Substitutions in a minibinder against a peptidase A2 domain-containing protein

The starting design is a 70-residue minibinder that lays its third and fourth helices against the target, a peptidase A2 domain-containing protein. All structures are predicted, and all binding outcomes are computed from them rather than measured.

Target sequence: MGVFRVRATIWNVQEPSKRTDVDLLVDTGSTYTVIPQSVLEKLGVVSIRTVRLRLADNRVIERPLGEVGIEIEGFRATATPAVFGEDDVYLLGSVTMEQLGLAPDPVEKRLKPVEALLMNSSSNLQRHRNMNGSYTSAKVST

Starting design: SIYDELRERLRRIPGPAGREALRAFDRAREAASSRAEFRRRFHREALPILIDDLKAYINWTRVLNELDAQ

Backbone model:
Amino acid sequence: MGVFRVRATIWNVQEPSKRTDVDLLVDTGSTYTVIPQSVLEKLGVVSIRTVRLRLADNRVIERPLGEVGIEIEGFRATATPAVFGEDDVYLLGSVTMEQLGLAPDPVEKRLKPVEALLMNSSSNLQRHRNMNGSYTSAKVST
Amino acid sequence: SIYDELRERLRRIPGPAGREALRAFDRAREAASSRAEFRRRFHREALPILIDDLKAYINWTRVLNELDAQ
Repeated sequence: MGVFRVRATIWNVQEPSKRTDVDLLVDTGSTYTVIPQSVLEKLGVVSIRTVRLRLADNRVIERPLGEVGIEIEGFRATATPAVFGEDDVYLLGSVTMEQLGLAPDPVEKRLKPVEALLMNSSSNLQRHRNMNGSYTSAKVST
Repeated sequence: SIYDELRERLRRIPGPAGREALRAFDRAREAASSRAEFRRRFHREALPILIDDLKAYINWTRVLNELDAQ
């Protein structure tokens, strides 16, 4: 349960003039950003695969996954994964926040830029830890 | 060039997804006459493949943002 929302502009990666503003609930427990299927369909976003999501009650569901461009407070990602969600589900997930270089500030209830990782050595391509969400894990099995 | 540096980062992604993305990078670089056209081509051909490896996807989209900043 995030405690605050942020305004984002999202667009169709292939056709950026197709864009809209949404308010997303900041949810560090969600791996993926989630946007209602109807909103993504109106933007012309197509699914590029199906992902399996584990819900809080331990059920596993499958949802389409696509891409949108996204901008939040001047920070932009040319593409971010977005799950085609149920109506009224608007979540900002951990993958998108990491792409934007943003982290939530729970005291001030806003996103803040994360300092760049210490890229002062050639060995600093280290991965961050795994991410979990409200749709708990989003691994796609092959 | 900046494209050569970015290509080297992509080359380090292991496995079939990295190889396919690298081929898409090269095709987009050869075909495009602008940065905007390169991004559209690369996104269409490569990023769906990279989404199967979220670590690679995140890394590569940050690389593309760096390209835009220049």

On binder helix 3, H43 hydrogen-bonds to target T78, P48 rests on target I48, I51 meets target L65 and P81, and D52 forms a salt bridge with target R49. On helix 4, L54 and I58 lie against the target helix bearing V95, while Y57 and T61 hydrogen-bond to target E67 and Q99, respectively. Binder N65 and D68 engage target R76. Each step modifies the best design so far, called the parent sequence.

1. I58M is predicted to bind far better than the parent sequence. Both side chains lie against target V95, E98 and Q99, but flexible, unbranched methionine may let the helices settle differently. Elsewhere, binder R39 and H43 gain hydrogen bonds to target T78 and E67, respectively, and binder L64 meets target T78. I58M is carried forward.

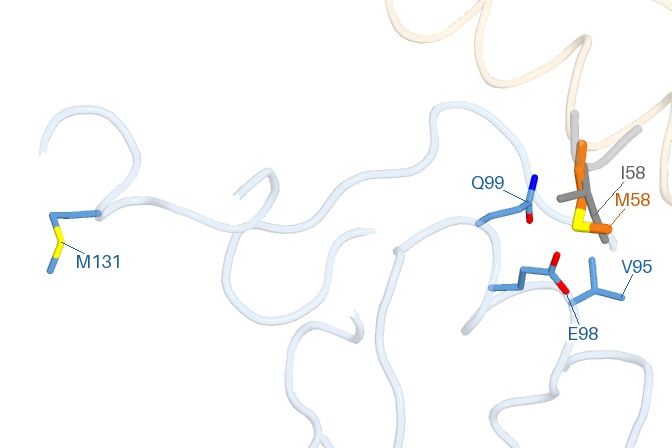
I58M, with the old side chain in gray, the new one in orange, and target V95, E98, Q99 and M131 in blue. Each close-up shows one of several predicted models, with close polar atoms joined by dashes; some don't hold up in repeat predictions, and the text doesn't count them.

2. In the modelled complex, the Y57F variant binds far less favorably than the parent sequence. Tyrosine contacts target E67 and P81 and hydrogen-bonds to the former. The variant cannot be placed reliably, which suggests that the hydroxyl missing from phenylalanine is an important anchor.

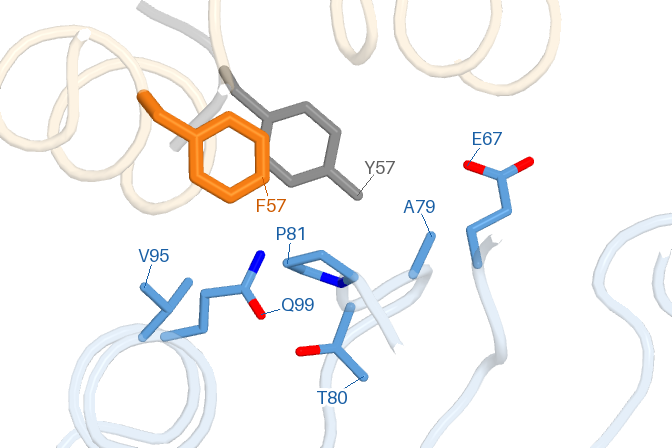
Y57F with nearby target residues, including E67 and P81.

3. The predicted outcome of L64M is a large loss of binding. Leucine on helix 4 rests against target T78, whereas methionine only grazes it. Binder R39 also loses its hydrogen bond to that threonine, and binder Y57 its packing against target E67, so leucine's branched shape may help seat the binder.

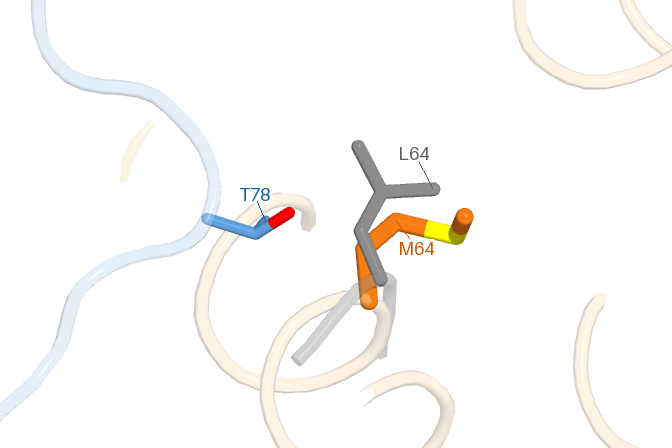
L64M beside target T78.

4. Calculations indicate that L54H strongly disfavors complex formation. Leucine, early in helix 4, lies against target Y32, and the variant has no dependable binding geometry. A rigid, polar imidazole is probably a poor replacement at this hydrophobic contact.

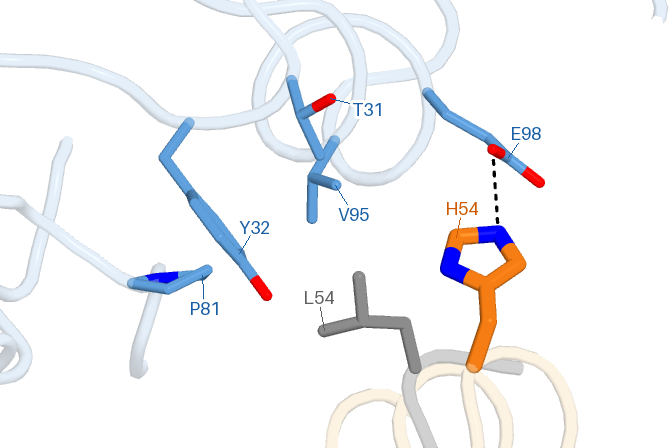
L54H with target T31, Y32, P81, V95 and E98.

5. With I51M, the binder's predicted hold on the target is looser. Methionine keeps isoleucine's contacts with target R49 and L65 but loses target P81, suggesting that a branched side chain fits these strands better. Binder N65 gains a hydrogen bond to target T78, but binder R39, Y57 and L64 all lose contacts.

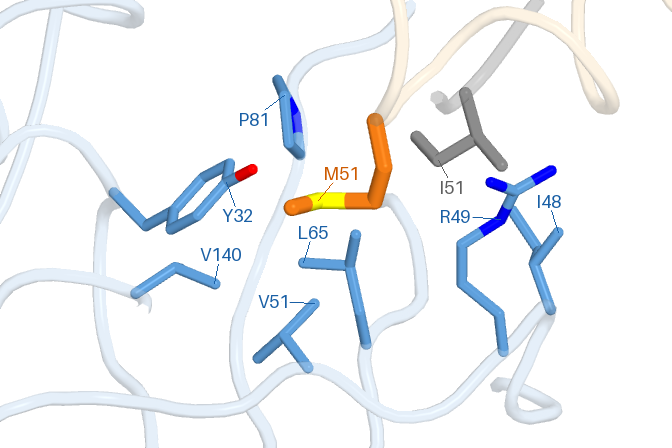
I51M among target residues including I48, R49, L65 and P81.

6. Once L47R is introduced, the binder is expected to bind far more loosely. Arginine on helix 3 retains leucine's contacts with target I48 and E67 and adds a salt bridge to the glutamate. However, binder I51 parts from target P81, so accommodating the long side chain may cost more than the charge pair returns.

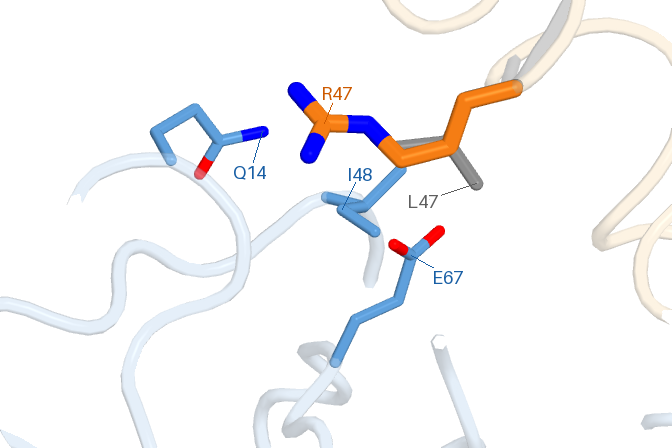
L47R with target Q14, I48 and E67, the old binder overlaid on the new pose.

7. L47P is computed to be far worse than the parent sequence. Leucine's contacts with target I48 and E67 give way to a complex too uncertain to interpret. Proline lacks a backbone amide hydrogen and, placed directly before binder P48, probably distorts helix 3.

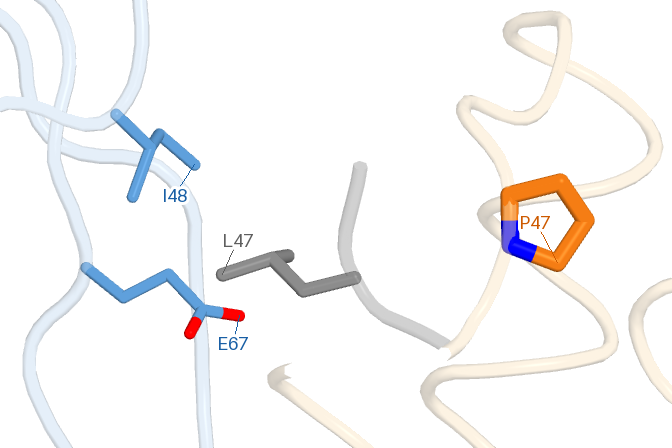
L47P with target I48 and E67, the variant overlaid on the earlier design's pose.

8. The T61H variant is modelled as binding far less favorably than the parent sequence. Threonine hydrogen-bonds to target Q99, while histidine yields no trustworthy placement. Although histidine can also form hydrogen bonds, its ring may be too bulky for this spot on helix 4.

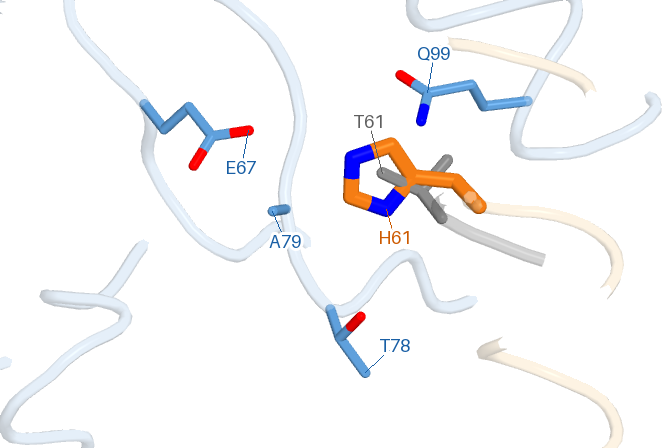
T61H with target E67, T78, A79 and Q99.

9. The outcome of L47A is a predicted gain in binding. Alanine gives up most of leucine's contact with target I48 and E67, and binder L64 eases away from target T78. In exchange, the backbone of binder R40 hydrogen-bonds to target Q14, binder H43 meets target V13, and binder N65 gains a hydrogen bond to target R76. A small side chain may allow helix 3 to sit better. L47A is carried forward alongside I58M.

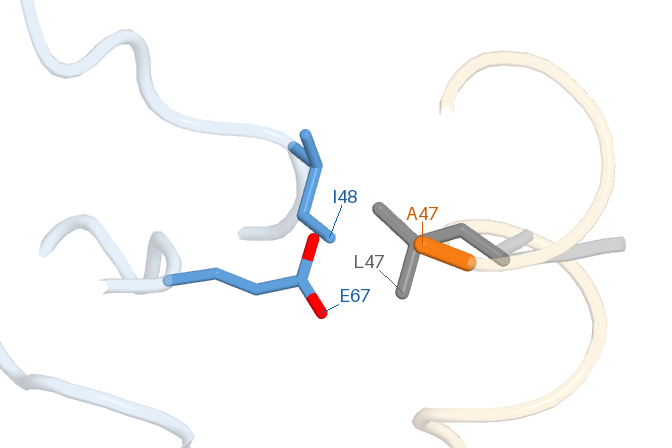
L47A beside target I48 and E67.

10. By calculation, L64G strongly disfavors the complex. Both residues only skim target T78, but binder N65 and D68 lose contacts with that threonine, and N65 also loses a hydrogen bond to target R76. Binder Y57 does gain contact with target A79. Glycine's flexibility may destabilize the end of helix 4.

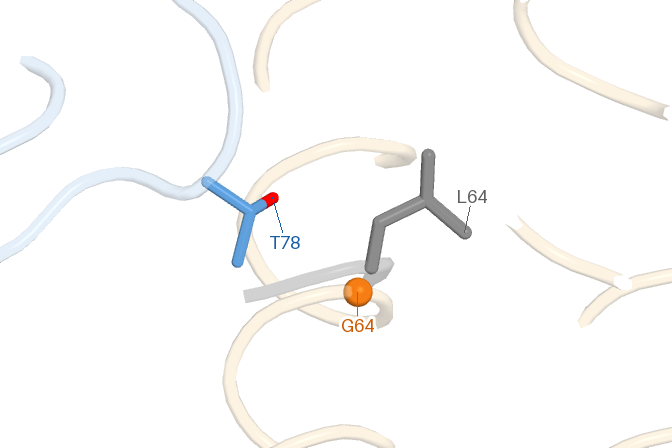
L64G with target T78, the old binder overlaid on the new pose.

11. A69Q leaves the predicted hold on the target about the same. Neither residue makes a lasting target contact from the end of helix 4, which probably accounts for the tolerance. The parent sequence keeps alanine.

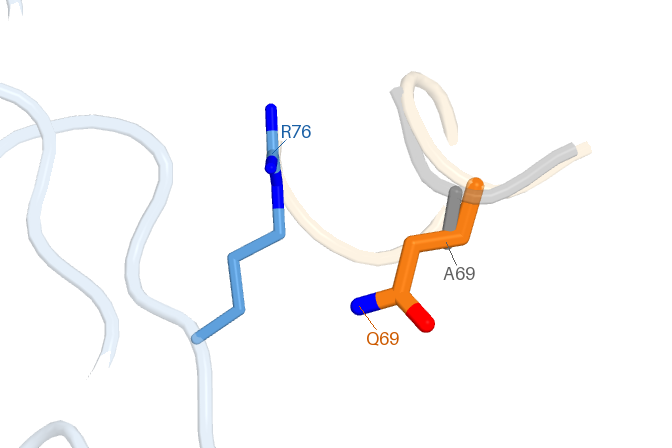
A69Q with target R76.

12. With D52F in place, the binder is expected to bind much more loosely. Phenylalanine stays against target R49 and reaches target V51, but the salt bridge disappears, as does the bond from binder R40 to target Q14. Added hydrophobic contact apparently cannot replace the charge pair.

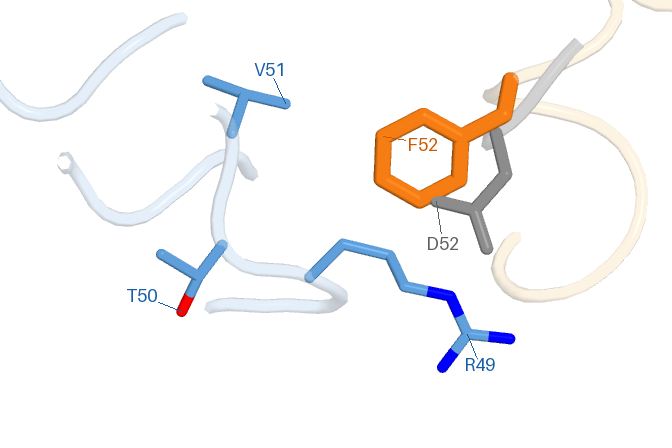
D52F with target R49, T50 and V51, the old binder overlaid on the new pose.

13. R44Y, D52M and M58Q together are predicted to be far worse than the parent sequence. Beforehand, binder R44 brushes target Q14, D52 pairs with target R49, and M58 covers target V95, E98 and Q99. Afterward, no reliable arrangement emerges. Losing the acid and making position 58 polar are both plausible causes, but the effects cannot be separated.

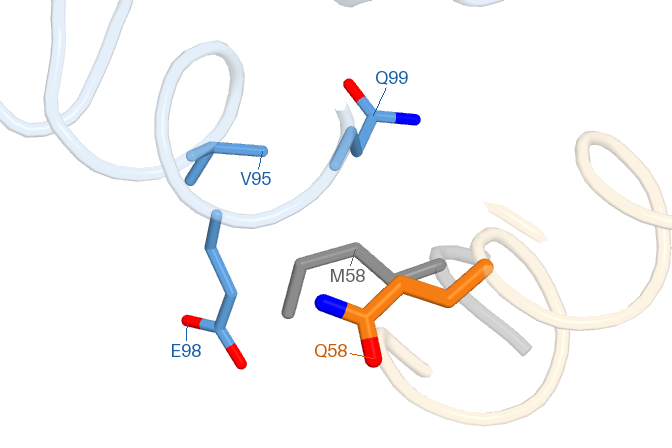
M58Q with target V95, E98 and Q99, the variant overlaid on the earlier design's pose.

14. In the model, the L54P variant binds far less favorably than the parent sequence. Proline keeps the contact with target Y32 and adds target V95, and binder I51 and Y57 also gain contacts. Yet binder R40, H43 and D52 lose contacts with target Q14, V13 and R49, respectively. Proline may alter the start of helix 4 and thereby shift helix 3.

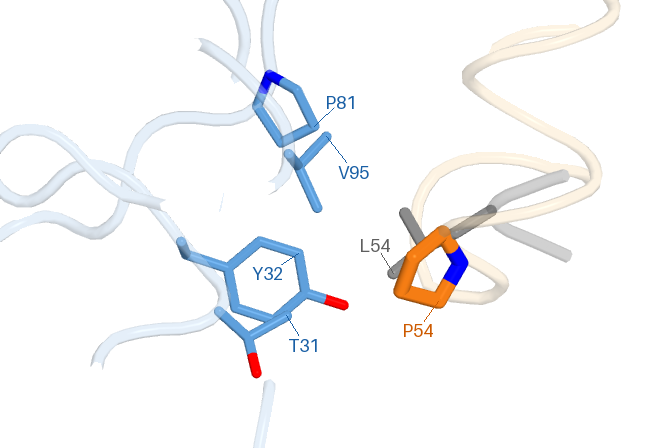
L54P with target T31, Y32, P81 and V95.

15. The computed outcome of A47V is a large loss of binding. Valine restores packing against target I48 and E67, but binder R40 loses its bond to target Q14 and binder D52 its packing against target R49. Even modest bulk here appears to hinder the seating of helix 3.

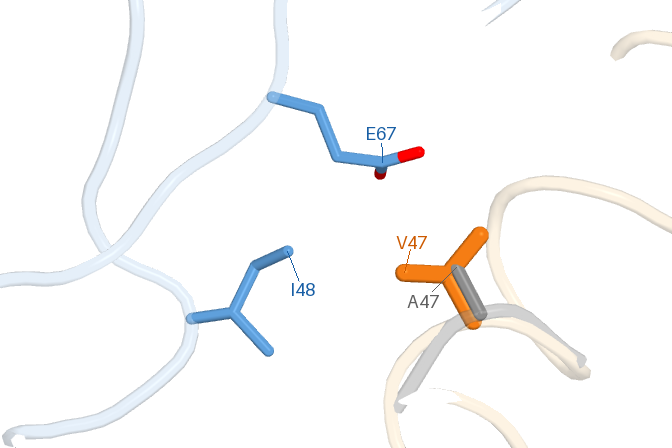
A47V with target I48 and E67, the old binder overlaid on the new pose.

16. Calculations indicate that A47M, D52E and N65E jointly disfavor complex formation by a wide margin. Binder M47, like alanine, makes little contact, and E52 loses the salt bridge to target R49 despite keeping its charge. Binder E65 bonds to target T78 but no longer to target R76, and binder R40, P48 and D68 also lose hydrogen bonds. The longer side chains may fit poorly, though none can be blamed individually.

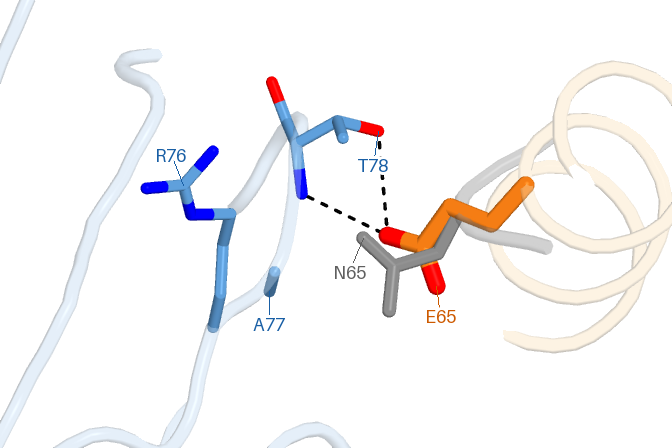
N65E with target R76, A77 and T78.

17. With M58I, N59Q and L67F, the predicted hold on the target is tighter. Isoleucine meets target V95, E98 and Q99 as methionine does, while binder positions 59 and 67 have no persistent target contact before or after. Binder R62 gains a hydrogen bond to the backbone of target E98, and binder L64 returns to target T78. Binder D52 loses packing against target R49, and binder N65 a bond to target R76. These exchanges do not clearly explain the gain or single out one substitution. All three are carried forward.

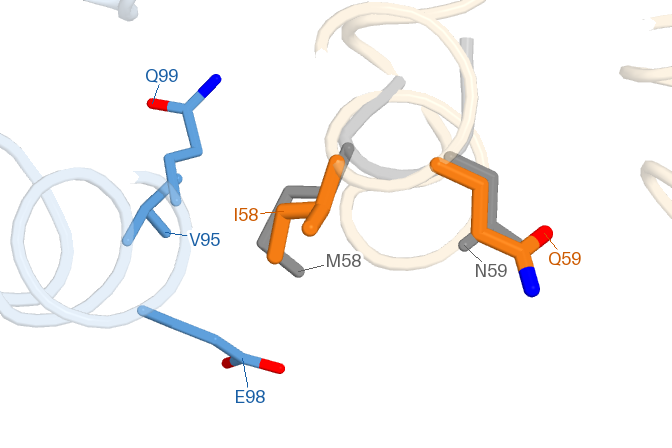
M58I and N59Q with target V95, E98 and Q99.

The best design overall comes from step 17 and is predicted to bind far better than the start, with a confidently modelled interface. It carries L47A, N59Q and L67F, position 58 having returned to isoleucine.

Final design: SIYDELRERLRRIPGPAGREALRAFDRAREAASSRAEFRRRFHREAAPILIDDLKAYIQWTRVLNEFDAQ

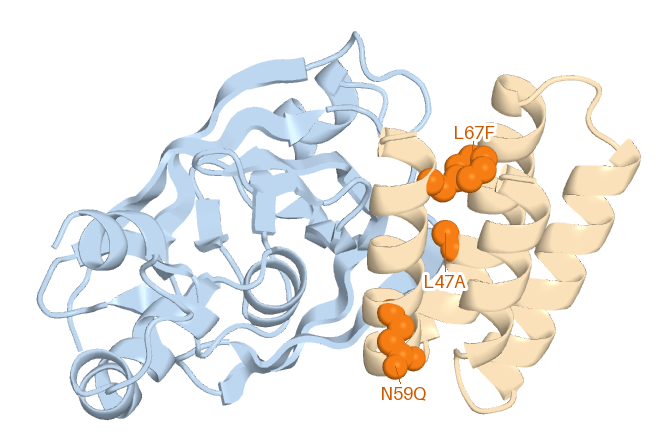
The final complex, with the target in pale blue, the binder in pale orange, and side chains that differ from the start as orange spheres.

Against this target, the predictions favor aliphatic side chains at the packing positions: binder I51 on the target strands around L65 and P81, L54 on target Y32, and L64 beside target T78. Position 58 covers target V95, E98 and Q99 with methionine or isoleucine. Methionine is strongly preferred in the starting background, whereas isoleucine serves in the final combination.

The favored polar partners are binder D52 for target R49, Y57 with its hydroxyl for target E67, and compact T61 for target Q99. Binder N65 holds the backbone of target R76 and T78, although it is never varied alone. Position 47 does best as alanine, even though larger residues can make more local contact. The predictions disfavor bulk at 47, proline at 47 or 54, histidine at 54 or 61, methionine at 51 or 64, glycine at 64, and trading the salt bridge at 52 for hydrophobic contact.